Binder substitutions against a Mut7-C RNAse domain

The target is a Mut7-C RNAse domain-containing protein from Nitrososphaeria.

Target sequence: MNRPKFIVDCMGGNIAKKLRIMGFDTEFWLDASDAFLIERSYHEHMLLVTRDRGLYLRVSKSSTKGLLLPDEDEVKNLVFILERCDIKHINPVPNLNTRCTICNGNIKKLDKTRLSNPIPKKVYEKINAIYECSKCSKVYWEGTHVENINKLIDNINRLLGR

Starting minibinder sequence: NEDEEIEEELEELVEILRERLKKELGIEVERLEVTLERDDDGNRFLDVRIEADDLTDKQLREIAKIIRELLKEMGNPLFEGAPIRLGFDFYN

Folding the sequences together gives this model.
Amino acid sequence: MNRPKFIVDCMGGNIAKKLRIMGFDTEFWLDASDAFLIERSYHEHMLLVTRDRGLYLRVSKSSTKGLLLPDEDEVKNLVFILERCDIKHINPVPNLNTRCTICNGNIKKLDKTRLSNPIPKKVYEKINAIYECSKCSKVYWEGTHVENINKLIDNINRLLGR
Amino acid sequence: NEDEEIEEELEELVEILRERLKKELGIEVERLEVTLERDDDGNRFLDVRIEADDLTDKQLREIAKIIRELLKEMGNPLFEGAPIRLGFDFYN
Repeated sequence: MNRPKFIVDCMGGNIAKKLRIMGFDTEFWLDASDAFLIERSYHEHMLLVTRDRGLYLRVSKSSTKGLLLPDEDEVKNLVFILERCDIKHINPVPNLNTRCTICNGNIKKLDKTRLSNPIPKKVYEKINAIYECSKCSKVYWEGTHVENINKLIDNINRLLGR
Repeated sequence: NEDEEIEEELEELVEILRERLKKELGIEVERLEVTLERDDDGNRFLDVRIEADDLTDKQLREIAKIIRELLKEMGNPLFEGAPIRLGFDFYN
């Protein structure tokens, strides 16, 4: 797989959430030592993303790769990361690369009549496409959150120099 | 067995954590799970799954602090010092 994987320390929760939503395999560690993050980043071939200059300096002396986020807003930080990964475009979500926000599992498209878990009847009657996590069975459908995420993606694509 | 005892301890932690999040931080969670996991090399970590709206980075740091306090009070060496990972939880 040529898509980058990310590991994010405790100061980047919102960044980690957005990277995962955009389809990147992303780990967010609430509480882990610098040594643990560096070692895991190396062994799992992840790009370590941090706001902590001390951690970044340790990464620069190690065998793994890291990014030090600038002191900017969320959108600019996401663009910074994507540019450093030579990514020029993010597809709207959901798509075949979208990952479960709960467990990072793969999302599969389903016929809504085959759902493992019930969804609200109003939603069932309105939706064209439904998705289910293959690991934890969380059900996803296109709603307001998806619309807002795709607006964010539009902004990111604009800034990536479209 | 030991796996069942670990699960029971973590379920008790989840119940207490849910109450503290509500009382101390004003955070209502729809889903909260904590499990003890092992990577491919057998290293232990705690995996936390929270389904709640709009958690800030400050709130996430406070949650981590509360979890560490609760784990210390439990005194189980399997949890002590284990790194804590967060699963993301509000995509609908």

All structures and outcomes described here come from computation, and none has been measured in the laboratory.

What happens when the binder's third strand takes the substitution Phe88→Tyr?

Prediction: The modelled interaction gets stronger. Phe88 lies against the target's Ala16, Lys17, Arg20, Phe28 and Thr101, with backbone hydrogen bonds to Thr101 and Ile102. Tyrosine keeps the backbone pairing with Thr101, but rests on the target's Gly13 and Lys17 and hydrogen-bonds to its Asn14. The binder's Leu55 and Asp57 also gain bonds to Asn14, and its Asp89 to Thr101, although its Leu60 leaves the target's Leu30. A ring with a hydroxyl probably suits this partly polar surface better than a bare ring. This variant becomes the incumbent, the best design so far and the base for the next substitution.

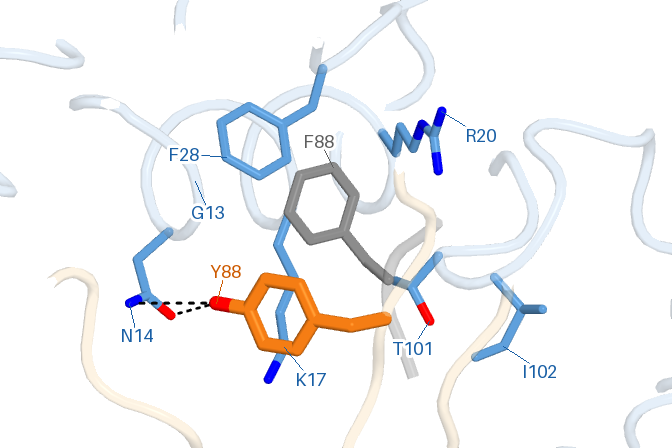
Phe88→Tyr, with the old side chain in gray, the new one in orange and target residues, including Gly13, Asn14, Lys17 and Thr101, in blue. These views use one predicted model apiece and draw its polar contacts as dashes; some don't hold up in repeat predictions, and the text doesn't count them.

How does the binder respond to Leu60→Val in its second helix?

Prediction: This variant is a poorer predicted binder. Both side chains touch the target's Phe28, but with valine the binder's Asp57 loses its hydrogen bond to the backbone of target Gly13, and Tyr88 loses its backbone pairing with target Thr101. The binder's Arg85 also ends up near the target's Lys135, another positive charge. The shorter, branched side chain may seat the helix differently and disturb its neighbours. Leu60 stays.

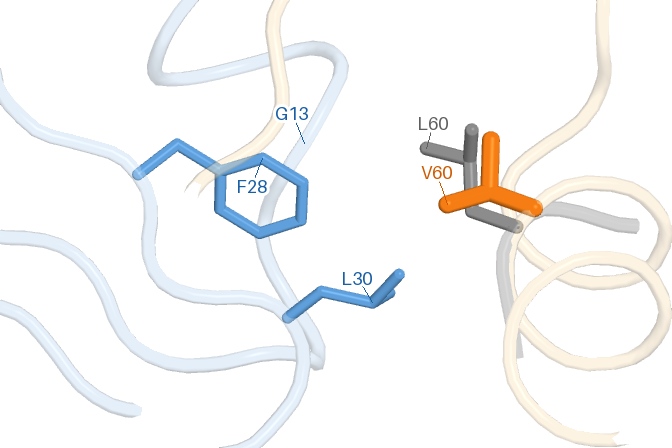
Leu60→Val, with the target's Gly13, Phe28 and Leu30.

What would you expect from Ile50→Ser, in the second strand?

Prediction: The substitution is expected to reduce affinity. Either residue only grazes the target's Ile102, so the direct contact explains little. Farther away, the binder's Asp57 and Tyr88 lose their hydrogen bonds to the target's Asn14. Isoleucine may support the binder's own fold in a way that a small polar residue cannot, and it is retained.

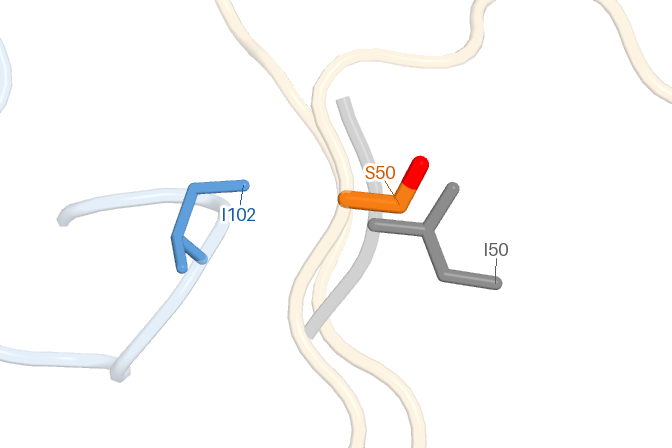
Ile50→Ser, with the target's Ile102.

Back in the second helix, what does Arg68→Leu do?

Prediction: The modelled interaction weakens. Arg68 both lies against the target's Asp31 and forms a salt bridge with it. Leucine still touches Asp31 but has no charge to offer the carboxylate, which is the likely cost. The salt bridge from the binder's Arg85 to the target's Glu27 also disappears. The incumbent stands.

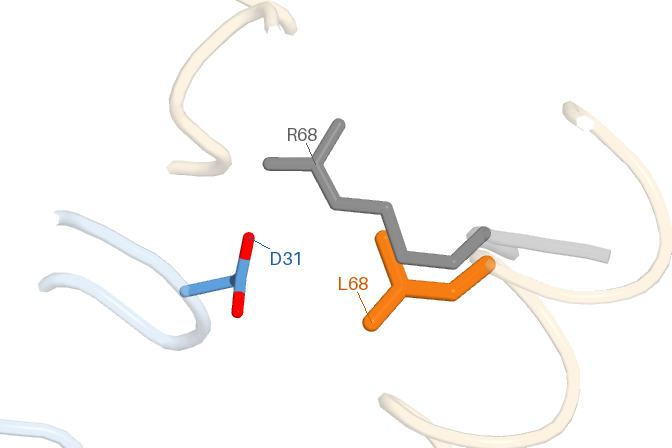
Arg68→Leu, with the target's Asp31.

And at the same position, what about Arg68→Tyr?

Prediction: Here the predicted binding is far poorer. Tyrosine makes no salt bridge and scarcely brushes the target's Asp31. Both replacements remove the positive charge, but the rigid ring also gives up the close contact that leucine preserves, which may explain the larger penalty. The binder keeps Arg68.

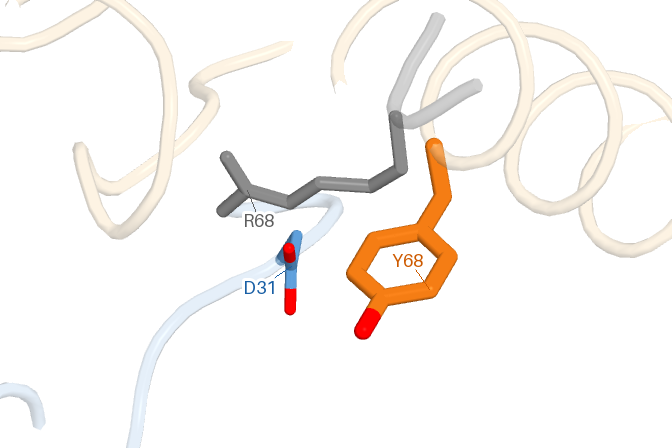
Arg68→Tyr, with the target's Asp31.

How does Arg85→Lys, in the third strand, compare with the incumbent?

Prediction: Expected affinity is about the same. Lysine, like arginine, lies across the target's Glu27 and Trp29 and sits near the like-charged Arg40, but it does not form the salt bridge to Glu27. That bridge seems to add little, so charge pairs are not all equally valuable. With nothing gained, Arg85 remains.

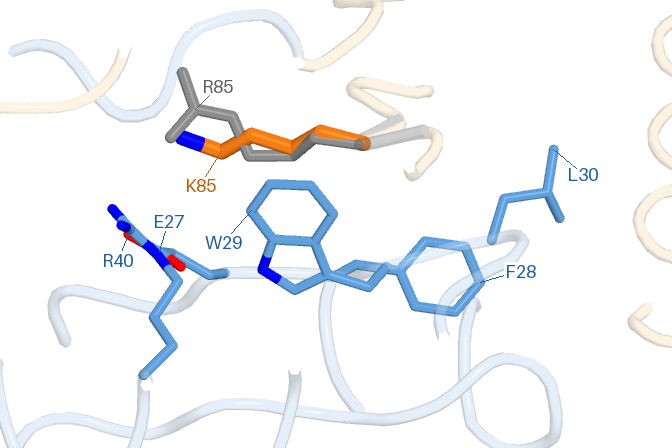
Arg85→Lys, with the target's Glu27, Trp29 and Arg40 among the residues drawn.

What follows from Ala64→Ile, in the second helix?

Prediction: The modelled interaction gets much weaker. Alanine already touches the target's Leu30, and isoleucine does too. However, the binder's Leu60 comes off the target's Phe28, and Asp57 loses its bond to the backbone of target Gly13. A new backbone hydrogen bond from the binder's Tyr91 to the target's His145 does not compensate. The space probably fits only a small side chain, so that extra bulk pushes the helix away. Ala64 is kept.

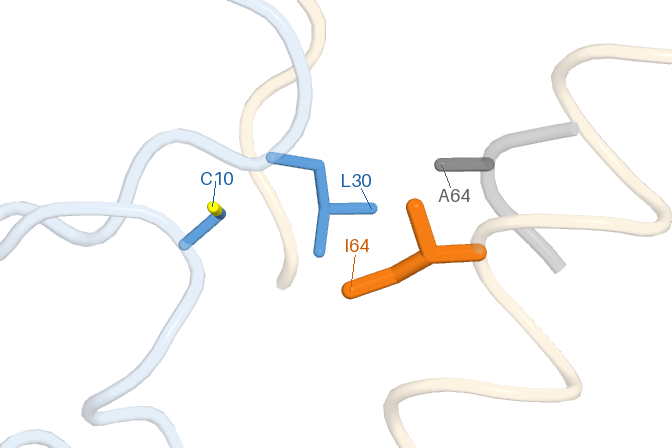
Ala64→Ile, with the target's Cys10 and Leu30.

Earlier in that helix, what is the effect of Asp57→Ser?

Prediction: Affinity is expected to fall. Asp57 hydrogen-bonds to the target's Asn14 and to the backbone of Gly13 and Asn14, whereas serine makes only a glancing contact with the target's Met11. The backbone bond from the binder's Leu55 to Asn14 goes as well. A carboxylate is a good acceptor for backbone amides, and serine is probably too short to take over that role. The incumbent is unchanged.

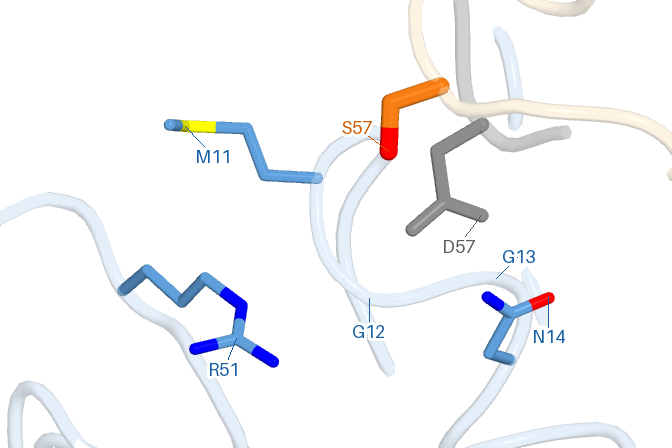
Asp57→Ser, with target residues including Met11, Gly13 and Asn14.

Where does Leu86→Met, in the third strand, leave the design?

Prediction: It makes a better predicted binder. Both residues pair through their backbone with the target's Phe28, and both side chains rest on Phe28 and Leu30. Since the partners are identical, the contacts do not explain the gain. One possibility is that flexible, unbranched methionine fits this hydrophobic patch more comfortably. Met86 joins Tyr88 in the new incumbent.

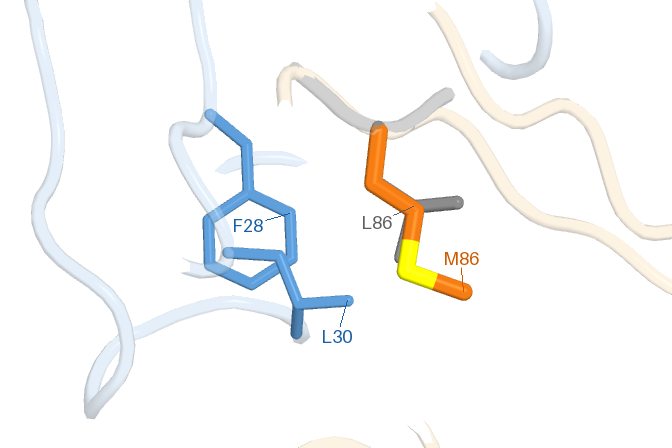
Leu86→Met, with the target's Phe28 and Leu30.

Returning to the second strand, how does Ile50→Tyr fare?

Prediction: The modelled interaction is weaker than the incumbent's. The faint contact with the target's Ile102 disappears, and tyrosine finds no lasting partner on the target. The binder's Leu60 regains the target's Leu30, but Asp57 loses its hydrogen bonds to target Gly13 and Asn14. A smaller and a larger replacement thus both disturb Asp57, suggesting that isoleucine helps position the second helix from within the binder. Ile50 stays.

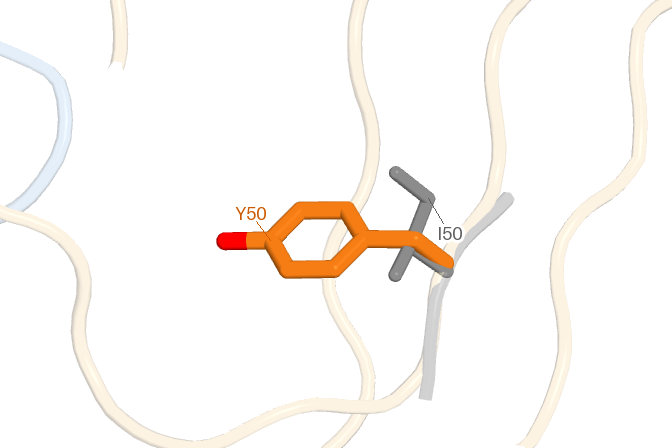
Ile50→Tyr, with no target residue near enough to be drawn.

What do you make of Ile67→Leu, in the second helix?

Prediction: Predicted binding is essentially unchanged. Isoleucine only skims the target's Leu30, and leucine has no persistent target contact. Elsewhere, the binder's Asp89 comes to rest on the target's Lys17, without evident benefit. This marginal position seems to accept either of these similar hydrophobic residues. The substitution is not carried forward.

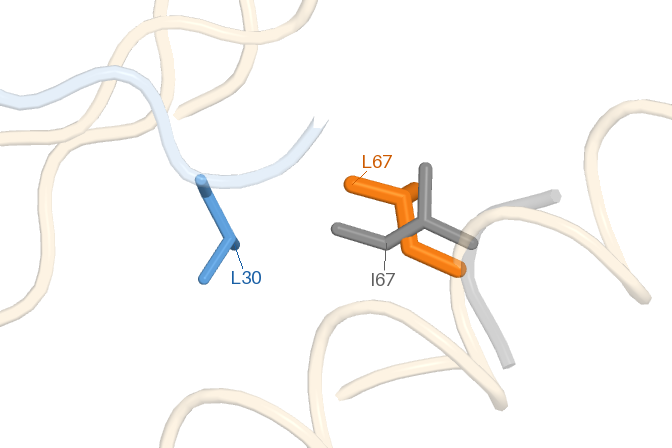
Ile67→Leu, with the target's Leu30.

What happens with Leu55→Ser + Met86→Ile, one in a loop and one in the third strand?

Prediction: Together they are expected to reduce affinity. Ile86 keeps methionine's backbone pairing with the target's Phe28 and its contacts with Phe28 and Leu30. Ser55, however, lacks the backbone bond that Leu55 makes to the target's Asn14. The binder's Asp57 loses its bonds to the backbone of Gly13 and Asn14, and Tyr88 its bond to Asn14. New contacts, from the binder's Arg49, Asp57 and Tyr88 to the target's Cys103, Lys17 and Phe28 respectively, do not make up the difference. The disrupted bonding around Asn14 is a plausible cause, but neither substitution is tested alone, so neither can be singled out. Both are dropped.

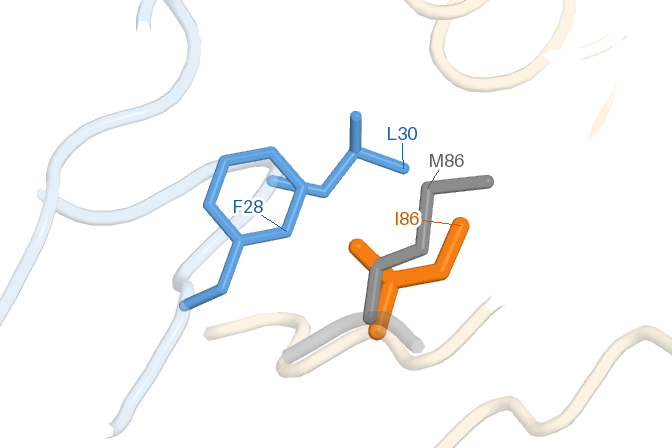
Met86→Ile, with the target's Phe28 and Leu30.

In the second strand, what comes of Glu51→Arg?

Prediction: The result is a much poorer predicted binder. Glu51 forms a salt bridge with the target's Lys138, and arginine puts a positive charge beside that same lysine. Turning attraction into repulsion probably accounts for the large loss, even though the binder's Arg49 is no longer close to the like-charged Lys135 of the target. Glu51 is retained.

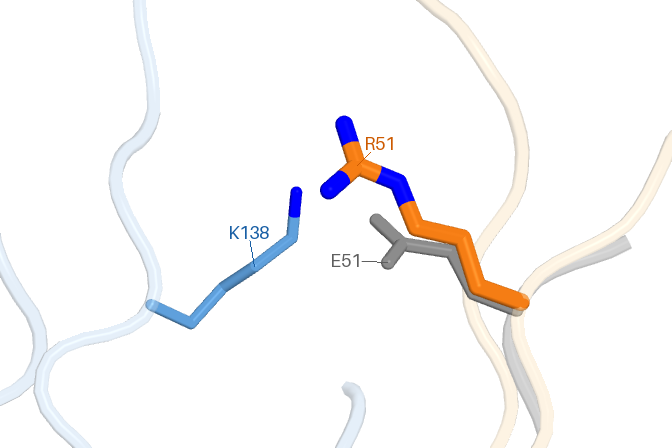
Glu51→Arg, with the target's Lys138.

How do the loop substitutions Asp41→Gln + Phe90→Glu affect the design?

Prediction: The pair is expected to enhance affinity. Asp41 has no lasting target contact, while glutamine reaches the target's His43. Phe90 rests on the target's His145, and glutamate keeps that contact while adding a hydrogen bond to His145 and a backbone bond to the target's Lys138. The binder's Arg85, Tyr88 and Asp89 also gain contacts with the target's Glu27, Phe28 and Lys17, respectively. Polar side chains may suit these histidine-bearing edges, though the credit cannot be divided between the substitutions. Both enter the incumbent.

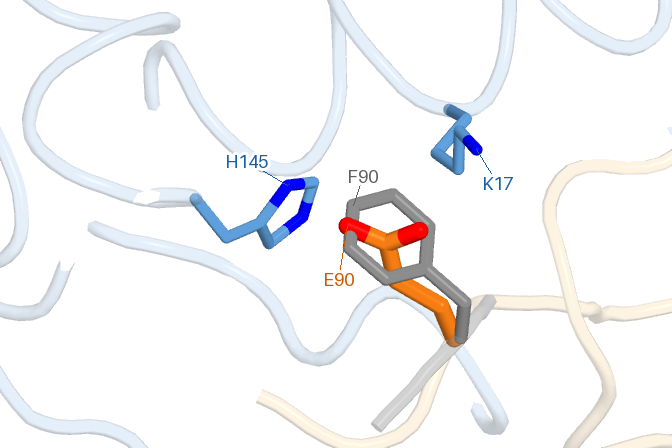
Phe90→Glu, with the target's Lys17 and His145.

What about Glu4→Ala, in the first helix?

Prediction: The modelled interaction is about as strong as before. Neither residue makes a sustained contact with the target, and both are comfortable in a helix, so there is presumably little for the interface to respond to. Glu4 stays.

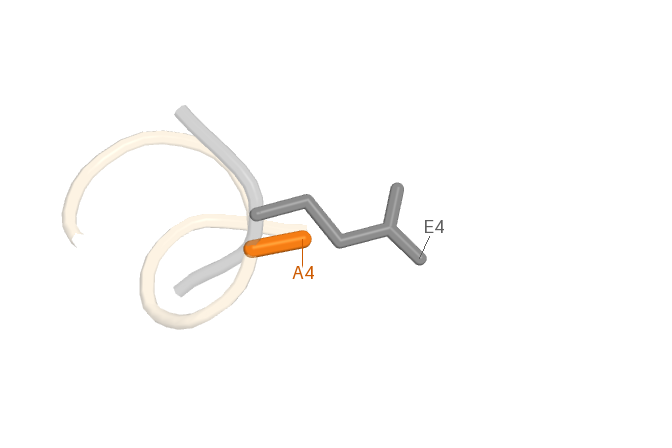
Glu4→Ala, with no target residue close enough to appear.

The best design overall carries Asp41→Gln + Leu86→Met + Phe88→Tyr + Phe90→Glu. It is a far better predicted binder than the starting design, and its interface is modelled with confidence.

Final sequence: NEDEEIEEELEELVEILRERLKKELGIEVERLEVTLERDDQGNRFLDVRIEADDLTDKQLREIAKIIRELLKEMGNPLFEGAPIRMGYDEYN

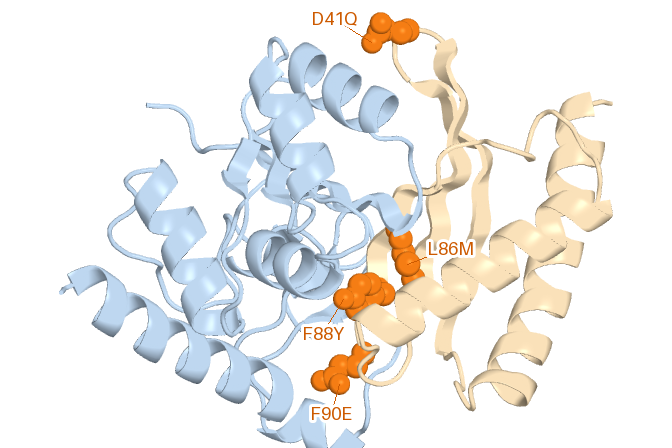
The whole final complex, with the target in pale blue, the binder in pale orange and the side chains that differ from the start as orange spheres.

So what does this target want from a binder? The predictions favor a strand that pairs backbone to backbone with the target's Phe28, Leu30 and Asp31, here through the binder's Ile84 and Met86. Around it they favor well-fitted hydrophobic residues: methionine at 86 over the target's Phe28 and Leu30, leucine at 60 against Phe28 and a small alanine at 64 against Leu30. The binder's Phe45 and Pro83 cover the target's Trp29, though no variant tests them.

Beside this patch, the predictions favor hydrogen-bonding partners for the target's Gly13 and Asn14, namely aspartate at binder position 57 and tyrosine at 88. They also favor complementary charges, with Arg68 facing the target's Asp31 and Glu51 facing its Lys138. Gln41 and Glu90, beside the target's His43 and His145, are supported only as a pair. The conservative swaps at binder positions 67 and 85, and alanine at 4, make little difference.

The changes to avoid, on these predictions, are above all bulk at 64, a positive charge at 51 and loss of the charge at 68, especially to an aromatic ring. Shorter side chains at 57 and 60 are also disfavored, as are serine and tyrosine in place of Ile50, a residue that appears to matter while hardly meeting the target.